User: How does an antibody grip a site that combines exposed hydrophobic strands, a loop rich in serine and lysine, and a largely polar helix? My target is a bacterial DUF493 domain-containing protein.

Target sequence: MKEKPKIDYPCEWSYTIITTDSDGMMKEVENLLGGKEYILTLSKKSSKGKYTSYNLTIMVKDEEERNSYFQGLQSINLIKFLI

Starting antibody Fv: VH: QVQLPESGPRLVKPSETLSLTCSVSGEIDEDDLYIWTWIRQHPGKGLEWIGNIFGFGLTIYSPSLKTRLTISIDTSKNQFYLRLNSATAADTAVYYCARQELTETGNTLLGTAIDVWGQGTTVTVSS VL: DIVMTQSPLSLPVTPGEPASISCRSSQSLLTSNGNNRLDWYLQKPGQSPQLLIYLASNRASGVPDRFSGSGSGTYFTLKISRVEAEDVGVYYCMQSLLPPYTFGQGTKVEIK

The two are predicted to dock like this:
Amino acid sequence: MKEKPKIDYPCEWSYTIITTDSDGMMKEVENLLGGKEYILTLSKKSSKGKYTSYNLTIMVKDEEERNSYFQGLQSINLIKFLI
Amino acid sequence: QVQLPESGPRLVKPSETLSLTCSVSGEIDEDDLYIWTWIRQHPGKGLEWIGNIFGFGLTIYSPSLKTRLTISIDTSKNQFYLRLNSATAADTAVYYCARQELTETGNTLLGTAIDVWGQGTTVTVSS
Amino acid sequence: DIVMTQSPLSLPVTPGEPASISCRSSQSLLTSNGNNRLDWYLQKPGQSPQLLIYLASNRASGVPDRFSGSGSGTYFTLKISRVEAEDVGVYYCMQSLLPPYTFGQGTKVEIK
Repeated sequence: MKEKPKIDYPCEWSYTIITTDSDGMMKEVENLLGGKEYILTLSKKSSKGKYTSYNLTIMVKDEEERNSYFQGLQSINLIKFLI
Repeated sequence: QVQLPESGPRLVKPSETLSLTCSVSGEIDEDDLYIWTWIRQHPGKGLEWIGNIFGFGLTIYSPSLKTRLTISIDTSKNQFYLRLNSATAADTAVYYCARQELTETGNTLLGTAIDVWGQGTTVTVSS
Repeated sequence: DIVMTQSPLSLPVTPGEPASISCRSSQSLLTSNGNNRLDWYLQKPGQSPQLLIYLASNRASGVPDRFSGSGSGTYFTLKISRVEAEDVGVYYCMQSLLPPYTFGQGTKVEIK
């Protein structure tokens, strides 16, 4: 059956974001996560710059908080793809 | 109609590297939101997602395979590749390359269904 | 990992009769935007899988209207209103919400 790795909370968690509007995405992430310490790091760009990927790293205290951040990020229209 | 033929050795010895190529009959564009994907089907069993790569090189790997897995892309050749190191008998499967298409409304991503599958190639890992 | 559980695993059918396949996920596939990241595939004998239904309820191009999908959250259903001989094969549901993306075990539909 499944053998899932146990996640020891609290821990740092990273989300992968793909956007076509980096400045707008950054603003919406700050609106969502203002007051939290997070790191948003550029990862890759497409050759013509249409798509840019970022890693968003933040401390999560438990699975509920991790999923809450995911759901909040998912509501940001400027985020084309979220993992 | 895009086609995704898989190619590579059909017999791999244990501990060696399983290597496959997917040749895309159309153009791979870094600015398209297609996702290029590897999936395998073990004998008499279901389907297992292995990982994927975007045209601009971003990869996502199955955690269970991540330490042995490399997926890469060469847009100039319209090809993407699978390498799975340290092969074991558990890696015996039919391997499919596939394309995921992003479904959108406005700027909102709705989903990423697999809209094109390759024909599949059987890889056997045996001494 | 999100576990996808299909029922039944084997479904013998008589042509012309309806068929129904269920798929249950270990956590909700409903996004905050109101979409379910659940797709259905058919693998006919000797063939690669093909997309039937995406986003729980949308038929892929070329798929006959006798196929329909429904459900939300953790429970989804694929229905064939009148099974035809060409509908035999193994049906898979797949979640595409969180990596690793996962499939159900498959439902083998065969003519009785």

Expert: It must cover the nonpolar surface while giving partners to the polar groups it takes away from water. All structures and binding effects here come from computation, not experiment. Numbering is sequential along each chain, and each candidate is built on and compared with the reference, the best design so far.

User: Heavy-chain Glu30, in CDR-H1, touches target Ser47 and hydrogen-bonds to its side chain and backbone. What's E30D likely to do to binding?

Expert: Likely nothing, so the reference stays. Asp30 keeps those contacts and also touches target Ser46, suggesting that the shorter acid reaches well enough.

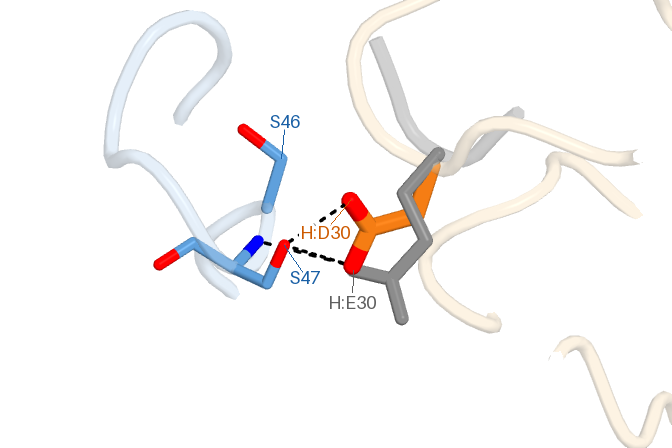
Heavy-chain E30D, with the old side chain gray, the new one orange, and target Ser46 and Ser47 blue. Here and below, any dashes link polar atoms that lie close in one sampled model; only those that persist from model to model count as bonds in the text.

User: Light-chain Tyr101, in CDR-L3, only grazes target Phe81. Is it true that Y101H would leave binding unaffected?

Expert: Yes, predicted binding is essentially unaffected, and Tyr101 stays. Histidine makes no lasting target contact, but there was probably little to lose.

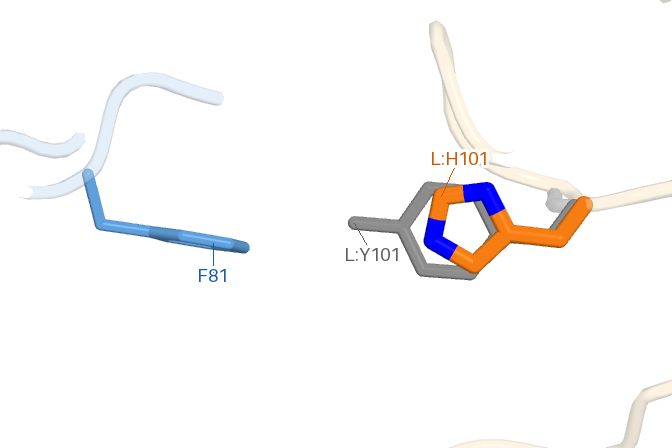
Light-chain Y101H beside target Phe81.

User: Heavy-chain Asp31, in CDR-H1, hydrogen-bonds to target Ser46 and rests against Lys48 and Lys50. Does D31E cost us anything?

Expert: No, it brings a large predicted gain and becomes the reference. Glu31 keeps those contacts and adds hydrogen bonds to the target backbone at Ser47, Lys48 and Lys50. The extra methylene probably brings the carboxylate within reach of the loop's amide groups.

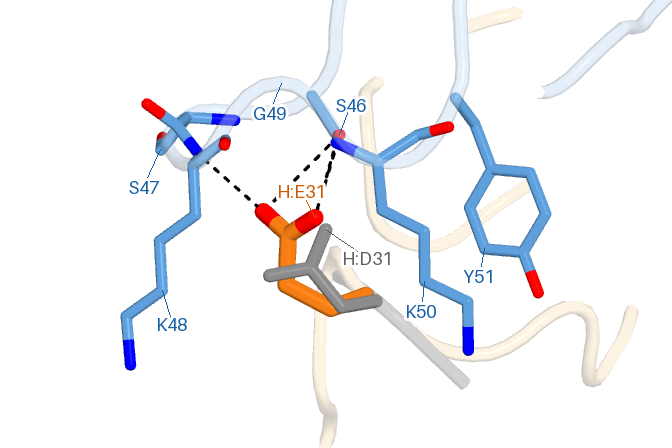
Heavy-chain D31E with target residues Ser46 through Tyr51.

User: Light-chain Thr31, in CDR-L1, lies against Gln74 on the target helix. What's T31S likely to do?

Expert: It is predicted to diminish binding, so threonine stays. Serine hardly reaches Gln74, which suggests that threonine's methyl group supplies useful packing.

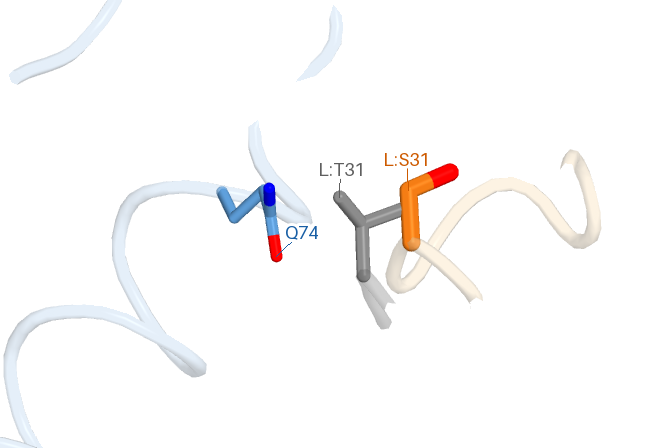
Light-chain T31S beside target Gln74.

User: Light-chain Pro99, in CDR-L3, contacts target Ile83. Would P99L leave binding unaffected?

Expert: No, predicted binding rises, and this candidate becomes the reference. Leu99 still meets Ile83, while light-chain Leu97 gains target Phe70 and light-chain Tyr101 gains Ile83, although heavy-chain Ile60 loses Ile83. Removing proline's constraint may let the loop settle against this hydrophobic patch.

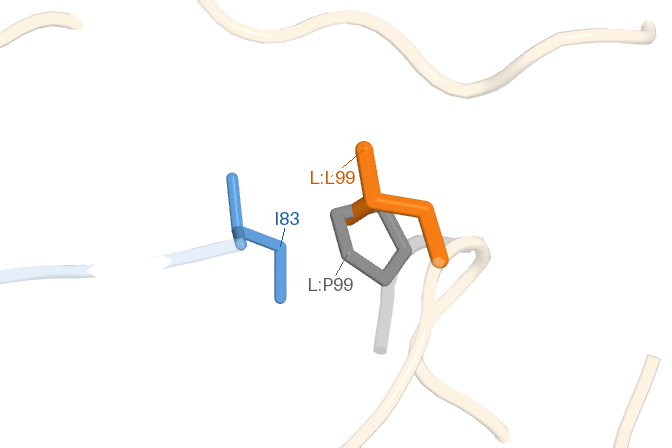
Light-chain P99L beside target Ile83.

User: Heavy-chain Glu31 hydrogen-bonds to target Ser46 and the backbone of Ser47, Lys48 and Lys50. Does E31Q cost us anything?

Expert: Yes, a great deal of predicted binding, so Glu31 stays. Glutamine loses those bonds and instead uses its own backbone to bond with target Lys50 and Tyr51. Since its length is similar, the negative charge probably matters beside this lysine-rich loop.

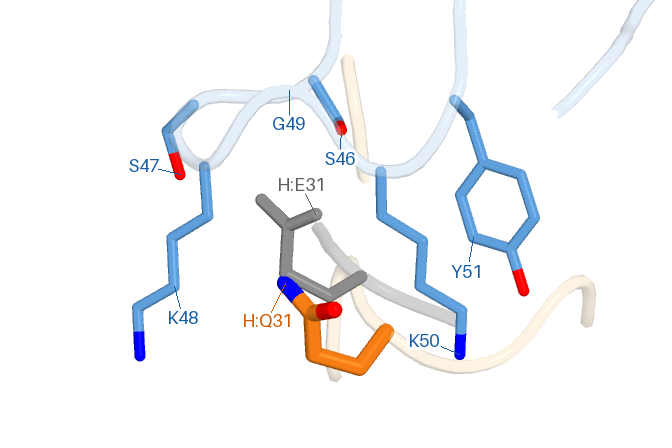
Heavy-chain E31Q with target residues Ser46 through Tyr51.

User: Heavy-chain Glu30 bonds to both the side chain and backbone of target Ser47. What's E30T likely to do?

Expert: Diminish binding sharply, by the prediction, so Glu30 stays. Threonine keeps only the side-chain bond, and heavy-chain Phe56 loses target Tyr51 and Ser53. Given that aspartate is tolerated, a carboxylate seems important for holding this loop.

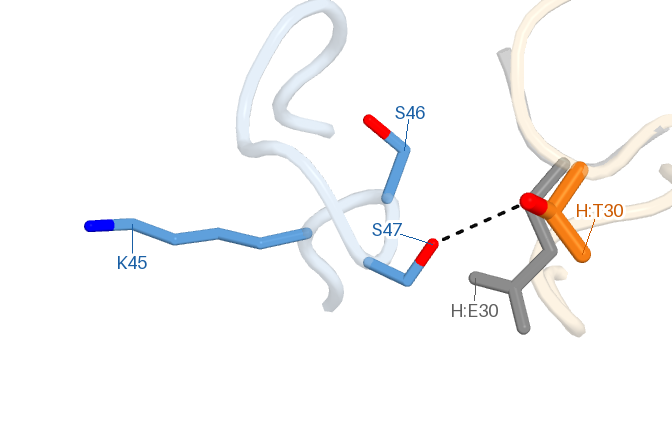
Heavy-chain E30T with target Lys45, Ser46 and Ser47.

User: Light-chain Ser32, in CDR-L1, hydrogen-bonds to target Gln71, Gln74 and Ser75. Is it true that S32G would leave binding unaffected?

Expert: Yes, essentially unaffected in the model, and the reference stands. Glycine retains only the bond from its backbone to Gln74. The serine hydroxyl's bonds may be worth little more than those it would make with water.

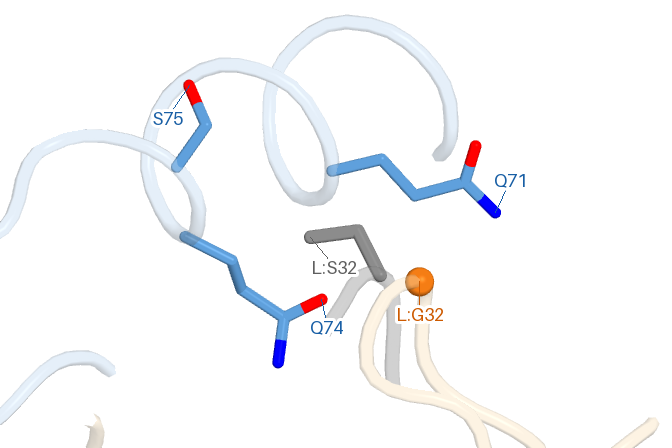
Light-chain S32G with target Gln71, Gln74 and Ser75.

User: Heavy-chain Leu58, in CDR-H2, sits on the target strands at Thr16, Ile18 and Ser53. Does L58F cost any binding?

Expert: Yes, the predicted loss is large, and leucine stays. Phenylalanine touches the same residues, but among other shifts, heavy-chain Leu33 loses target Ile18 and heavy-chain Phe56 loses target Ser53. The ring may crowd its neighbours.

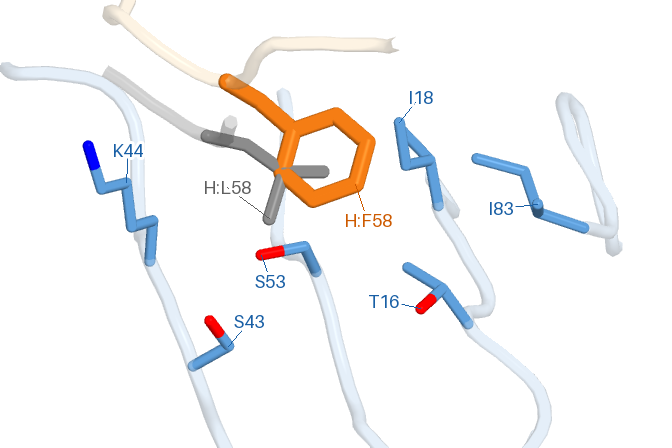
Heavy-chain L58F with target residues including Thr16, Ile18 and Ser53.

User: What's heavy-chain L58M likely to do at that same patch?

Expert: Greatly diminish predicted binding, so leucine stays again. Methionine also touches target Thr16, Ile18 and Ser53, while light-chain Ser32 loses a bond to target Gln74. These contacts don't explain so large a drop, though a longer, more flexible chain may fit less well.

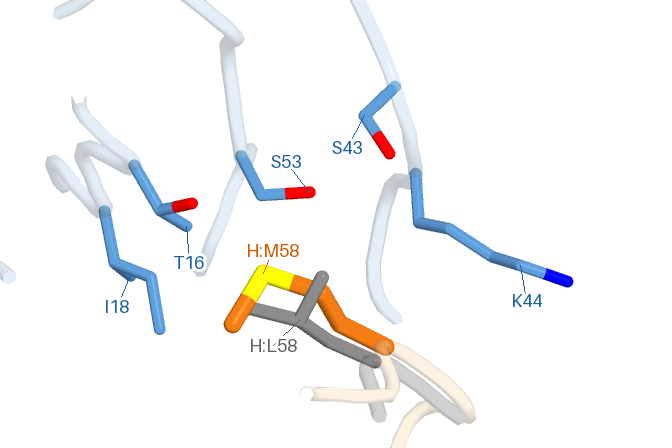
Heavy-chain L58M with target residues including Thr16, Ile18 and Ser53.

User: Back at light-chain Ser32, with its bonds to target Gln71, Gln74 and Ser75, would S32Y leave binding unaffected?

Expert: Yes, computed binding is about the same, and serine stays. Tyrosine keeps the backbone bond to Gln74 and lies against Gln74 and Ser75. Serine, glycine and tyrosine all share that bond, which may explain the tolerance.

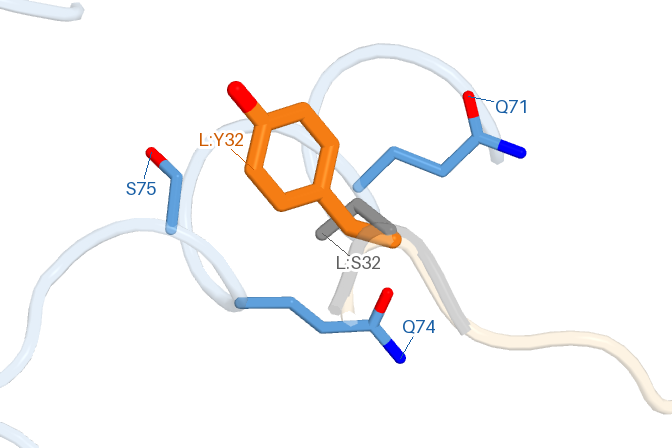
Light-chain S32Y with target Gln71, Gln74 and Ser75.

User: Heavy-chain Leu109, in CDR-H3, leans on target Lys80 and Phe81. Does L109Y cost us anything?

Expert: No, it gains predicted binding and becomes the reference. Tyrosine keeps both partners, heavy-chain Leu102 now reaches Phe81, and the backbone of heavy-chain Asn107 bonds to Lys80. An aromatic ring plausibly suits the phenyl group and lysine's hydrocarbon stem, helping to seat the loop.

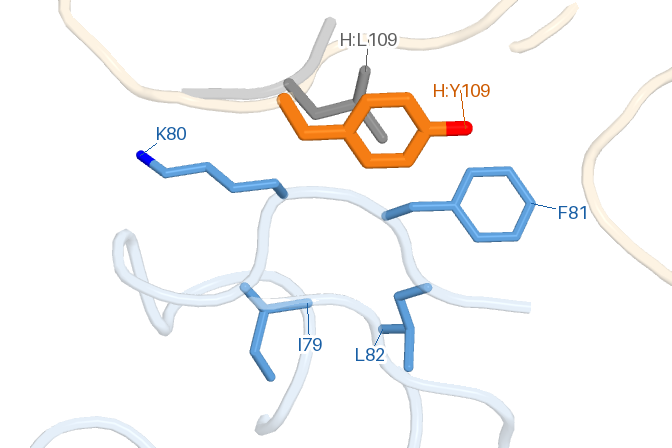
Heavy-chain L109Y with target Ile79, Lys80, Phe81 and Leu82.

User: In this reference, heavy-chain Glu30 still bonds to target Ser47. What's E30D likely to do now?

Expert: Again nothing appreciable is predicted, and Glu30 stays. Aspartate preserves the bonds to Ser47's side chain and backbone, so either acid appears to serve.

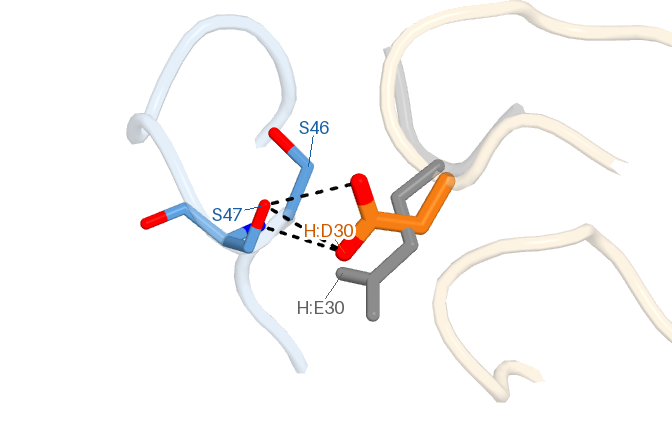
Heavy-chain E30D with target Ser46 and Ser47.

User: Heavy-chain Leu110, in CDR-H3, has no persistent target contact. Is it true that L110W would leave binding unaffected?

Expert: No, binding is expected to drop, so leucine stays. Tryptophan reaches target Gln74 and Leu82, but heavy-chain Tyr109 loses target Phe81. Hydrogen bonds from heavy-chain Thr108 to target Asn77 and from light-chain Asn33 to the Gln74 backbone also disappear. The bulky ring probably displaces better contacts than it makes.

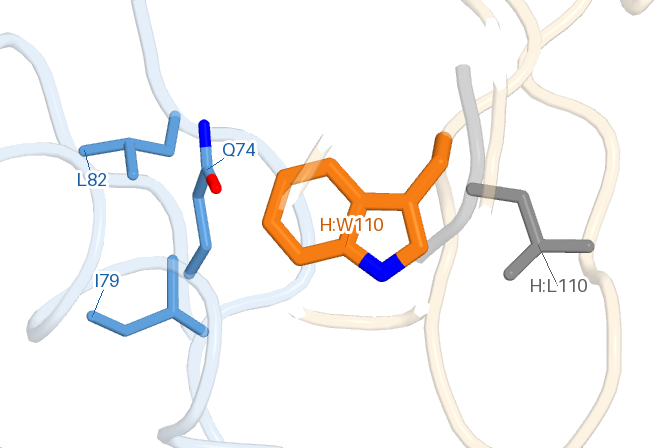
Heavy-chain L110W with target Gln74, Ile79 and Leu82.

User: Light-chain Leu98, in CDR-L3, rests on target Phe70. Does L98Q cost us anything?

Expert: No cost; predicted binding holds, and the reference is unchanged. Glutamine gives up Phe70 and only brushes target Arg66, Asn67 and Ile83. Light-chain Leu97 may cover Phe70 adequately.

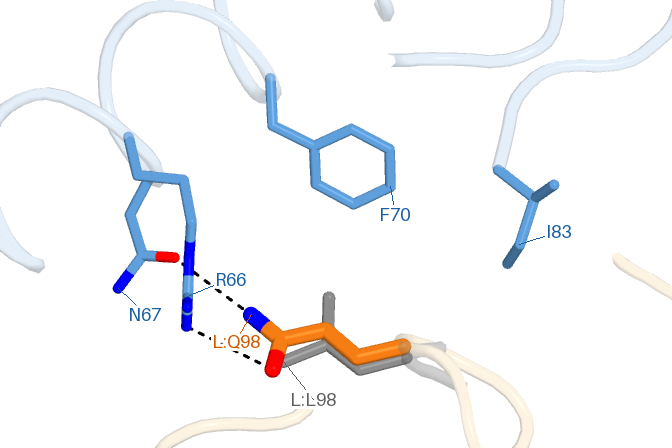
Light-chain L98Q with target Arg66, Asn67, Phe70 and Ile83.

User: Heavy-chain Leu58 still contacts target Thr16, Ile18 and Ser53. What's L58V likely to do?

Expert: Little or nothing to predicted binding, so leucine stays. Valine touches target Lys44 instead, while heavy-chain Ile60 gains target Ile83 and heavy-chain Leu102 loses target Phe81. Set beside phenylalanine and methionine, this suggests that a compact side chain matters more than leucine's particular contacts.

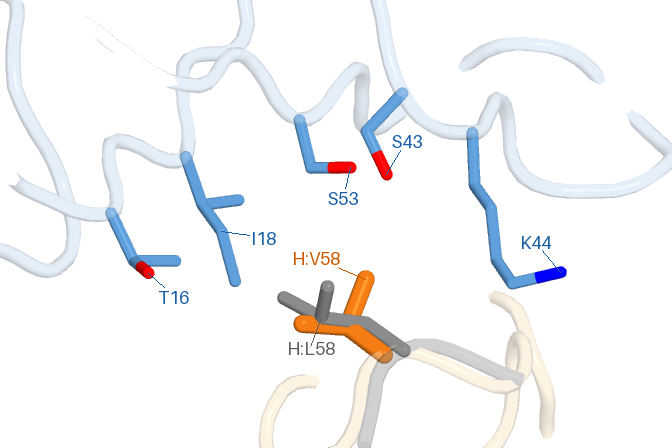
Heavy-chain L58V with target Thr16, Ile18, Ser43, Lys44 and Ser53.

User: Which design comes out best overall, and what does this target want?

Expert: The best carries the heavy-chain replacements D31E/L109Y and light-chain P99L. Its predicted binding is far better than the starting design's, and its interface is modelled with confidence.

Final sequence: VH: QVQLPESGPRLVKPSETLSLTCSVSGEIDEEDLYIWTWIRQHPGKGLEWIGNIFGFGLTIYSPSLKTRLTISIDTSKNQFYLRLNSATAADTAVYYCARQELTETGNTYLGTAIDVWGQGTTVTVSS VL: DIVMTQSPLSLPVTPGEPASISCRSSQSLLTSNGNNRLDWYLQKPGQSPQLLIYLASNRASGVPDRFSGSGSGTYFTLKISRVEAEDVGVYYCMQSLLLPYTFGQGTKVEIK

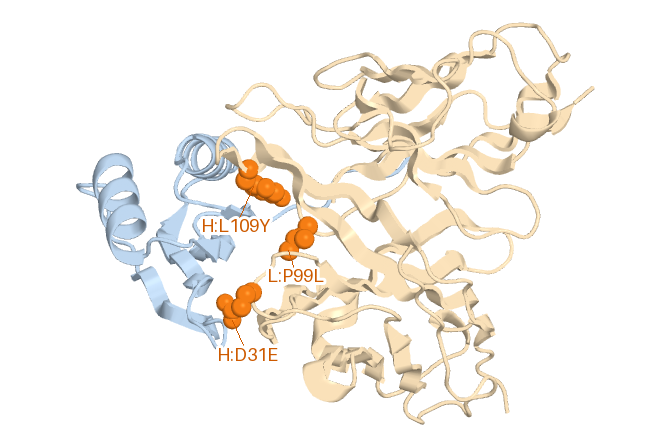
The whole final complex, with the target pale blue, the binder pale orange, and heavy-chain D31E/L109Y and light-chain P99L as orange spheres.

At the target's Ser46 to Lys50 loop, the predictions favor acids at heavy-chain positions 30 and 31. Position 30 accepts glutamate or aspartate, whereas 31 appears to need both glutamate's charge and its reach.

Over the strands, they favor well-fitted hydrophobic packing: heavy-chain Tyr109 on target Lys80 and Phe81, light-chain Leu99 on target Ile83, and a compact, branched leucine or valine at heavy-chain 58. Heavy-chain Phe54 and Phe56 also cover target Ile18, though no replacement tests them. Along the helix, threonine is preferred to serine at light-chain 31, while light-chain 32 and 98 tolerate the replacements tried.

The predictions argue against neutral replacements for either heavy-chain acid, phenylalanine or methionine at heavy-chain 58, and tryptophan at heavy-chain 110, where added contact comes at its neighbours' expense.